Designing an antibody against 5-hydroxyisourate hydrolase

The target is 5-hydroxyisourate hydrolase, an enzyme of uric acid breakdown. The site is a largely polar surface made of strands, neighbouring loops and a short stretch of helix.

The target sequence, which may be a single domain of the protein, is: MISTHILDTNLGKPAAQVEVKLFHAATHELIATAITNQDGRVSDFGIKNLGKGAYQLEFEVAPYFSSQQIKTFFPRVCIQFFIEDTNQHYHIPLLISPFAYSTYRGS

The binder is an antibody Fv, and its heavy and light variable domains start as: VH: QVQLQQWGAGLLKPSETLSLTCAVYGGEFKDAEFSWIRQPPGKGLEWIGEITSSGSASYNPSLKSRVTMSVDTSKNQFSLKVSSVTAADTAVYFCARRYNNPHGKEVWGKGTTVTVSS VL: QSVLTQPPSASGTPGQRVSISCSGSSSNPLFRYVWWYQQLPGTAPKLLIFISKYRPSGVPDRFSGSKSGTSASLAISGLRSEDEADYYCAALDPGAYQMVFGTGTKVTVL

Residues are numbered sequentially along each chain shown, not by an antibody scheme. All structures and binding effects here are inferred by computation, and none has been measured. Each variant is made from and compared with the template, the best design so far.

How does predicted affinity change with heavy-chain Asn101Lys plus light-chain Tyr33Leu and Pro94Ser? It falls. The lysine gains a salt bridge with target Asp44 but gives up packing on Ala34. The leucine touches target Gln17 and leaves Glu19 and Ile35, where the tyrosine lay, while light-chain position 94 remains marginal. Losing the ring may outweigh the new charge pair, though the three effects cannot be separated.

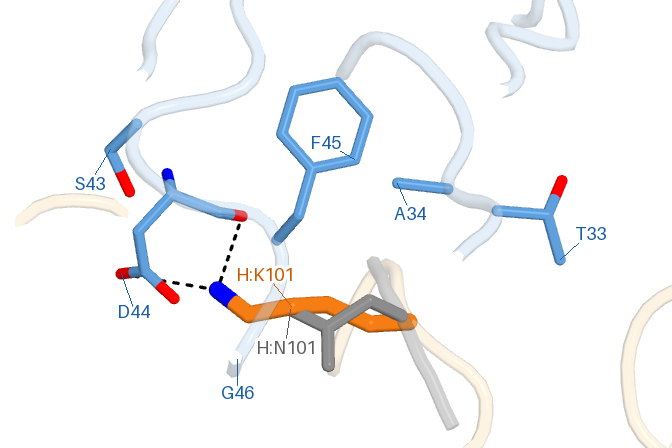
Heavy-chain Asn101Lys is shown with the old side chain gray, the new one orange, and target residues including Asp44 and Phe45 blue. Here and below, any dashes link polar atoms that lie close in one sampled model; the text goes by what most predictions agree on, which may be fewer bonds.

Is it true that heavy-chain Ser58Thr with light-chain Tyr33Trp boosts predicted affinity? No, it goes down. Threonine keeps the serine's hydrogen bond to target Gln38. Tryptophan reaches target Gln17 and stays on Glu19 but loses Ile35, suggesting that the larger ring fits this patch less well.

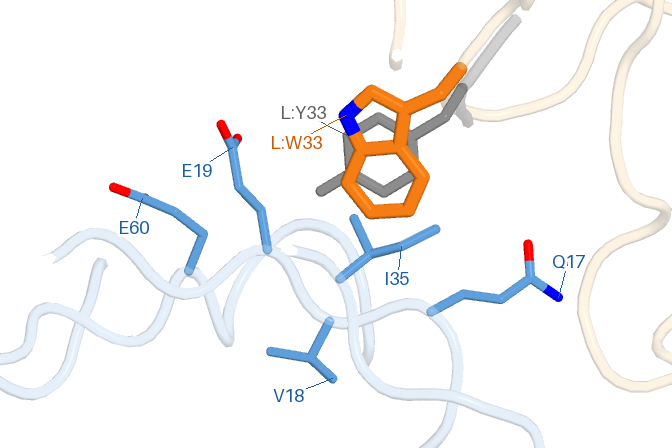
Light-chain Tyr33Trp is shown beside target Gln17, Glu19 and Ile35.

Is heavy-chain Asn100Ser predicted to be affinity-enhancing, affinity-reducing or affinity-neutral? About neutral, so the template stays. This CDR-H3 residue keeps its backbone-to-backbone hydrogen bond with target Ile35. It loses packing there and its side-chain bonds to the backbone of target Ile35 and Arg41, which apparently add little in this pose.

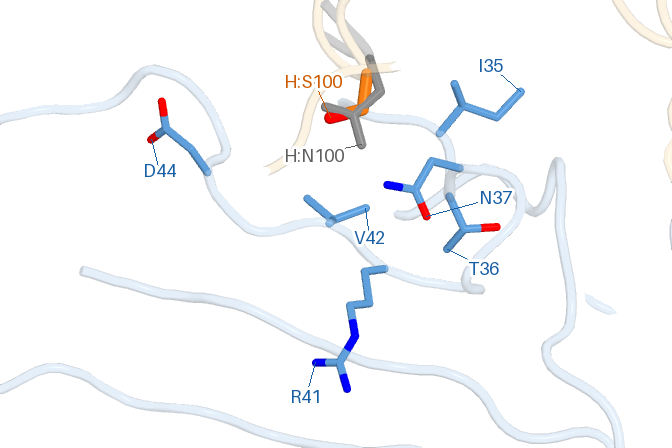
Heavy-chain Asn100Ser is shown near target Ile35, Asn37 and Arg41.

What does light-chain Tyr97Trp do to predicted affinity? It holds steady. The larger CDR-L3 ring adds target Gln17 and Asn37 to its contacts with Ala16 and Gln38. Elsewhere, light-chain Arg32 gains a hydrogen bond to target Ser67, but light-chain Leu30 and Tyr33 lose packing on target Ser67 and Ile35, respectively. Gains and losses may cancel.

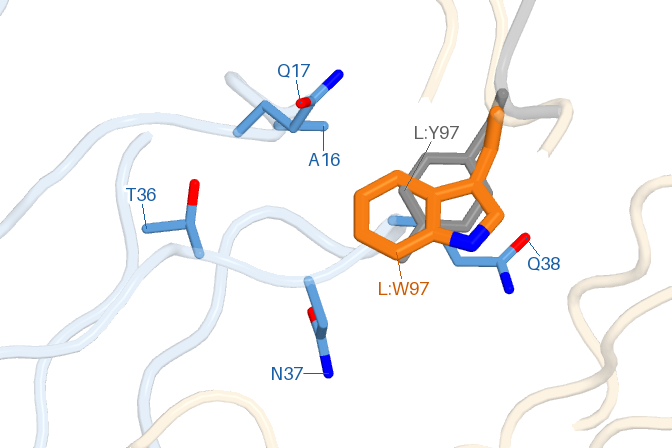
Light-chain Tyr97Trp is shown with target Ala16, Gln17, Asn37 and Gln38.

Would heavy-chain Ser56Thr with light-chain Tyr33Arg and Ile51Thr raise predicted affinity? No, it stays level. Heavy-chain Thr56 keeps the hydrogen bond to target Asp39 and adds packing on Gln38, while light-chain Thr51 loses touch with target Glu19. The arginine bonds to the backbone of target Gln17 and lies against Ile35, so its long side chain may partly stand in for the ring.

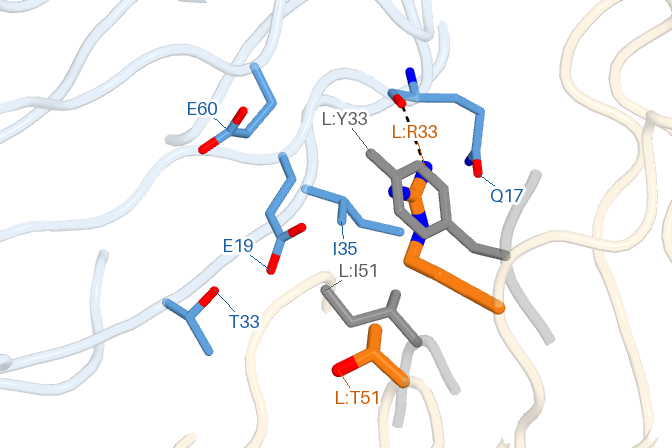
Light-chain Tyr33Arg and Ile51Thr are shown near target Gln17, Glu19 and Ile35.

How would you categorise heavy-chain Asn100Ser with light-chain Leu92Asn and Tyr97Lys? Affinity-reducing, as modelled. Heavy-chain Ser100 still holds target Ile35, and light-chain Asn92 still meets target Gln17. The lysine, however, finds no lasting contact where tyrosine covered target Ala16 and Gln38. Since the serine alone is neutral, suspicion falls on the light-chain pair, especially the lost ring.

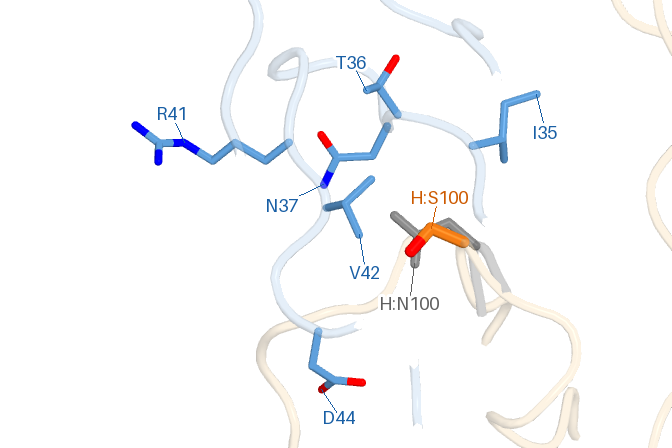
Heavy-chain Asn100Ser is shown with target Ile35, Thr36 and Arg41.

What happens to predicted affinity with heavy-chain Glu33Asp and light-chain Gly95Leu? It rises, and this variant becomes the template. The shorter acid in CDR-H1 keeps its hydrogen bond and packing with target Asn37. In CDR-L3, leucine reaches Gln68 on the target helix, where glycine had no stable contact. Heavy-chain Ser56 also settles against target Gln38. The added packing is a plausible cause, but neither substitution is tested alone.

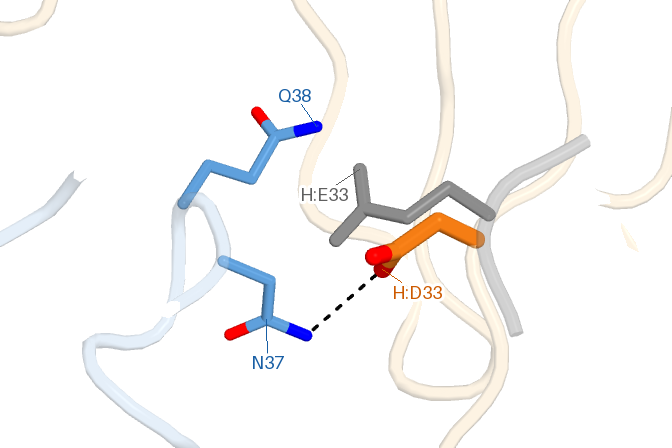
Heavy-chain Glu33Asp is shown beside target Asn37 and Gln38.

Does heavy-chain Ser56Pro with light-chain Tyr54Gly boost predicted affinity? No, it drops sharply. Proline has no hydroxyl to maintain the CDR-H2 hydrogen bond to target Asp39, and it restricts the loop's backbone. Glycine in CDR-L2 removes both a hydrogen bond to target Glu19 and packing on Thr33. Weakening separate parts of the interface together may explain the size of the fall.

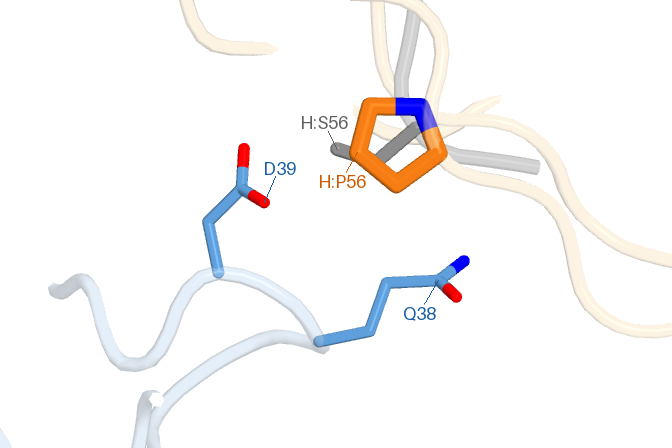
Heavy-chain Ser56Pro is shown beside target Gln38 and Asp39.

Do heavy-chain Asp33Glu and Ser56Ile with light-chain Tyr33Asp enhance predicted affinity, reduce it or leave it alone? They reduce it greatly. The restored glutamate keeps its contacts with target Asn37. Isoleucine cannot supply the serine's hydrogen bond to target Asp39, and heavy-chain Thr52 and Ser54 lose theirs too. Light-chain Asp33 loses the ring's packing and may be repelled by target Glu19. Either disruption could be costly.

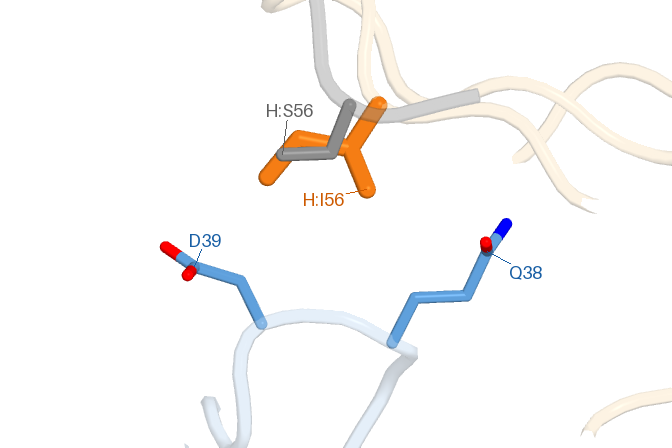
Heavy-chain Ser56Ile is shown with target Gln38 and Asp39.

How does predicted affinity respond to heavy-chain Asn101Gly and Pro102Thr with light-chain Asp93Leu? It rises, and all three enter the template. Heavy-chain Thr102 takes over contacts formerly made by Asn101, bonding to the backbone of target Asp44 and resting on Phe45. Heavy-chain Asn100 moves from target Ile35 toward Asn37 and Ser43, and the backbone of light-chain Leu93 bonds to target Gln17. Adding glycine and removing proline may let CDR-H3 settle differently, though the light-chain substitution could share the credit.

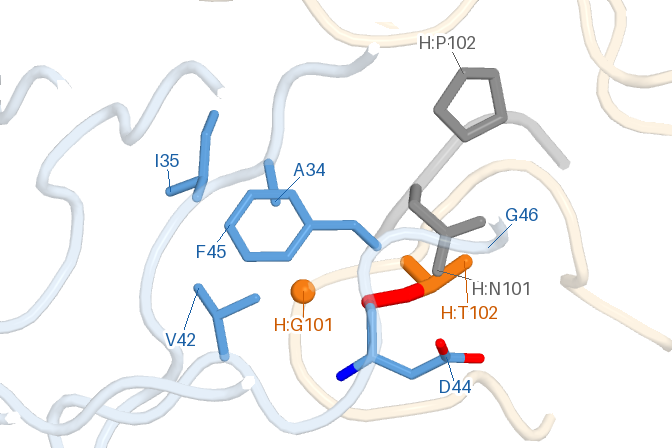
Heavy-chain Asn101Gly and Pro102Thr are shown near target Ile35, Asp44 and Phe45, with the old binder laid onto the new pose.

Would light-chain Tyr54Thr strengthen predicted binding? No, it stays about level. In this template the tyrosine lies against target Leu30 and Thr33, whereas threonine only grazes the latter. That packing seems dispensable in the current pose.

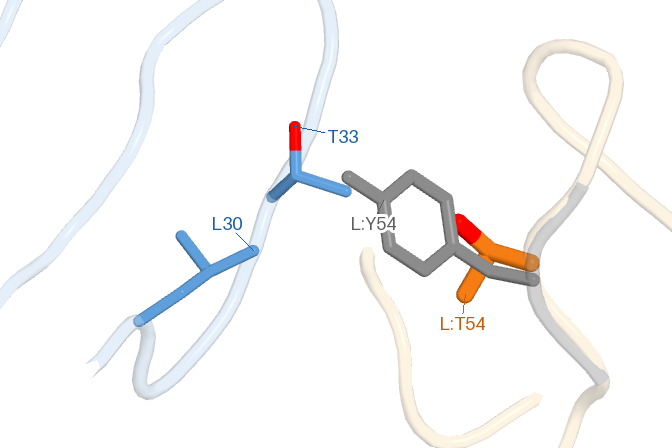
Light-chain Tyr54Thr is shown beside target Leu30 and Thr33.

Which category fits heavy-chain Asn100Phe with light-chain Leu93Gly and Tyr97Trp? Affinity-reducing, by prediction. Phenylalanine exchanges the asparagine's contacts with target Asn37 and Ser43 for packing and a backbone bond at Ile35. Both light-chain positions keep their contacts, but light-chain Arg32 and Leu95 lose packing on target Pro63 and Ser67, and heavy-chain Ser58 loses its backbone bond to target Gln38. The cost may be spread across these shifts.

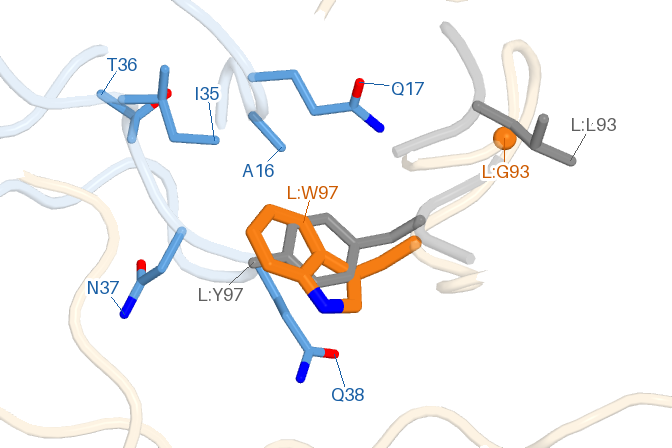
Light-chain Tyr97Trp and Leu93Gly are shown near target Ala16, Gln17, Asn37 and Gln38.

What change in predicted affinity follows heavy-chain Ser58Arg and Asn100Asp? It falls. Arginine forfeits the serine's hydrogen bonds to target Gln38. Aspartate leaves target Asn37 and Ser43 and touches only Val42. An acid lacks the amide's hydrogen-bond donor and may be unwelcome near target Asp44, but either substitution could be responsible.

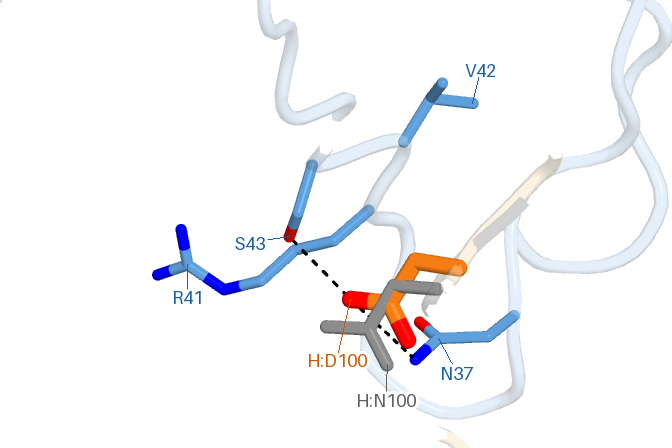
Heavy-chain Asn100Asp is shown with target Asn37, Arg41, Val42 and Ser43.

Is it true that light-chain Tyr33Phe boosts predicted affinity? Yes, it goes up, and the substitution joins the template. The CDR-L1 ring keeps its packing on target Glu19 and Ile35 and now also meets Gln17. Only a hydroxyl has been removed, so a reasonable inference is that the plain ring sits more snugly, with no polar group to accommodate.

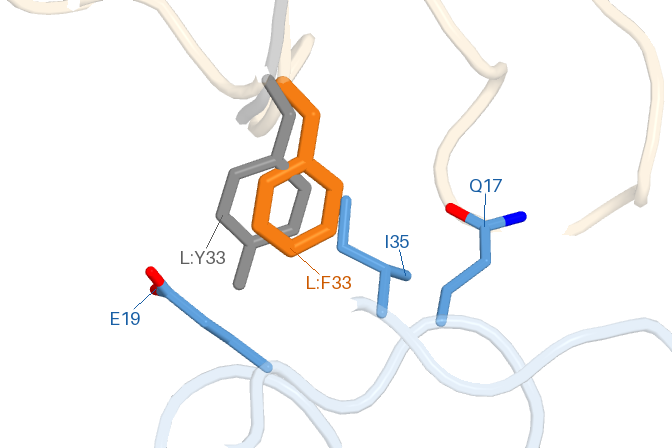
Light-chain Tyr33Phe is shown against target Gln17, Glu19 and Ile35.

Is heavy-chain Asn100Leu with light-chain Tyr97Trp enhancing, reducing or neutral for predicted affinity? About neutral. Leucine loses the hydrogen bonds to target Asn37 and Ser43 but gains a backbone bond and packing at Ile35. Heavy-chain Thr102 switches its bonding from target Asp44 to Thr33, and tryptophan adds target Ala16 and Thr36. CDR-H3 appears to have an alternative arrangement, so leaving target Ser43 need not be costly.

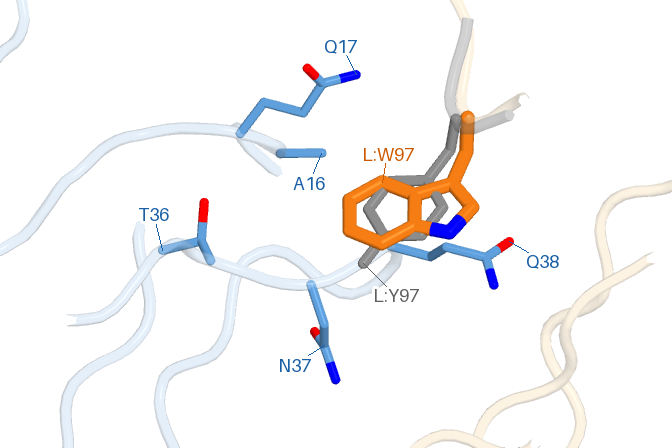
Light-chain Tyr97Trp is shown with target Ala16, Gln17, Thr36, Asn37 and Gln38.

Where does predicted affinity go with light-chain Ile51Asn and Tyr97Gln? It holds steady. Asparagine trades packing on target Thr33 and Ala34 for a hydrogen bond to Glu19, while staying on Ile35. Glutamine retains only target Gln38 among the ring's partners. The new bond may offset the lost packing, and a ring at light-chain position 97 seems not to be essential.

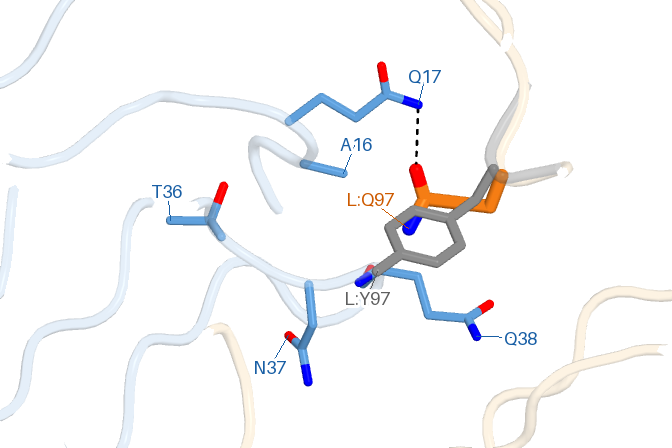
Light-chain Tyr97Gln is shown near target Gln17, Asn37 and Gln38.

Does heavy-chain Ser54Leu raise predicted affinity? No, it stays level. Leucine replaces a hydrogen bond to target Asp39 with packing, while heavy-chain Thr52 and Ser56 keep their bonds, which may be enough to satisfy the carboxylate. CDR-H3 also loses hydrogen bonds to the target backbone, and the contacts do not explain why that costs so little.

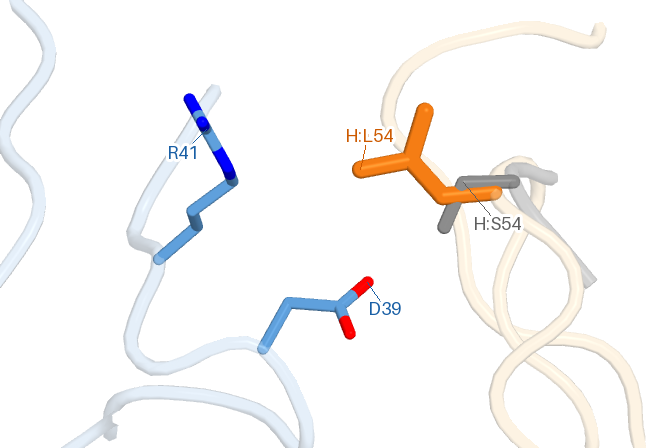
Heavy-chain Ser54Leu is shown beside target Asp39 and Arg41.

How would you class heavy-chain Tyr99Pro and Thr102Arg with light-chain Phe33Tyr? Affinity-reducing, as computed. Arginine forms a salt bridge with target Asp44 and extends over Phe45 and Gly46, but proline loses the packing that heavy-chain Tyr99 had on that same acid. The restored light-chain tyrosine bonds to the backbone of target Glu19 and leaves Gln17. It reverses a substitution that helps on its own, so it probably accounts for part of the decline.

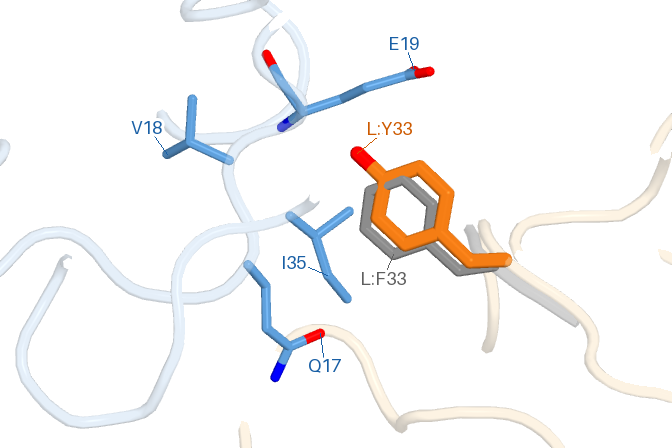
Light-chain Phe33Tyr is shown with target Gln17, Glu19 and Ile35.

The best design overall is the template carrying heavy-chain Glu33Asp, Asn101Gly and Pro102Thr with light-chain Tyr33Phe, Asp93Leu and Gly95Leu. It is predicted to bind far better than the starting design, and its interface is modelled with confidence.

Its sequence is: VH: QVQLQQWGAGLLKPSETLSLTCAVYGGEFKDADFSWIRQPPGKGLEWIGEITSSGSASYNPSLKSRVTMSVDTSKNQFSLKVSSVTAADTAVYFCARRYNGTHGKEVWGKGTTVTVSS VL: QSVLTQPPSASGTPGQRVSISCSGSSSNPLFRFVWWYQQLPGTAPKLLIFISKYRPSGVPDRFSGSKSGTSASLAISGLRSEDEADYYCAALLPLAYQMVFGTGTKVTVL

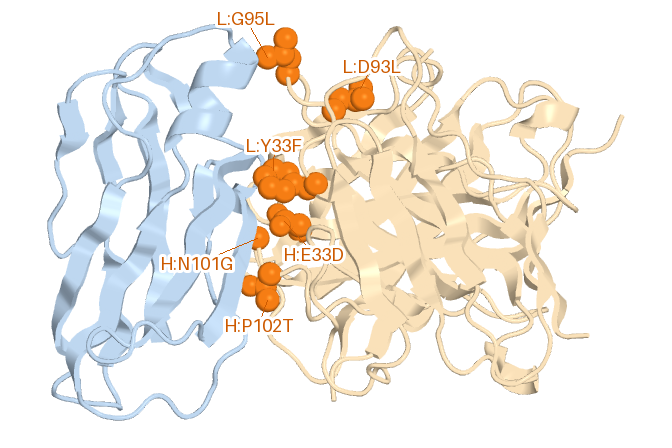
The whole final complex is shown with the target pale blue, the binder pale orange and the side chains that differ from the start as orange spheres.

What, then, does this target want from a binder? On the light chain, the predictions favor phenylalanine at position 33, lying across target Gln17, Glu19 and Ile35. This is the only gain traced to a single substitution. They also favor leucines at light-chain positions 93 and 95, the first bonding through its backbone to target Gln17 and the second reaching the helix, although each arrives with other substitutions. Light-chain position 97 appears to need a side chain that stays against target Gln38, as tyrosine, tryptophan and glutamine do.

On the heavy chain, the predictions favor aspartate at position 33 facing target Asn37, and small hydroxyl side chains at positions 52, 56 and 58 to hydrogen-bond with target Asp39 and Gln38. In CDR-H3, the favored combination of Asn100, Gly101 and Thr102 bonds to the target backbone at Ser43, Ile35 and Asp44. Position 54 of either chain has some room for change.

The predictions disfavor variants with proline or isoleucine at heavy-chain position 56, arginine at 58, or aspartate or phenylalanine at 100. The same goes for leucine, tryptophan or aspartate at light-chain position 33 and lysine at 97. All these warnings come from combined substitutions, so individual blame is uncertain. Finally, a new salt bridge to target Asp44 is no guarantee of progress, since both variants that form one give up packing elsewhere and have lower predicted affinity.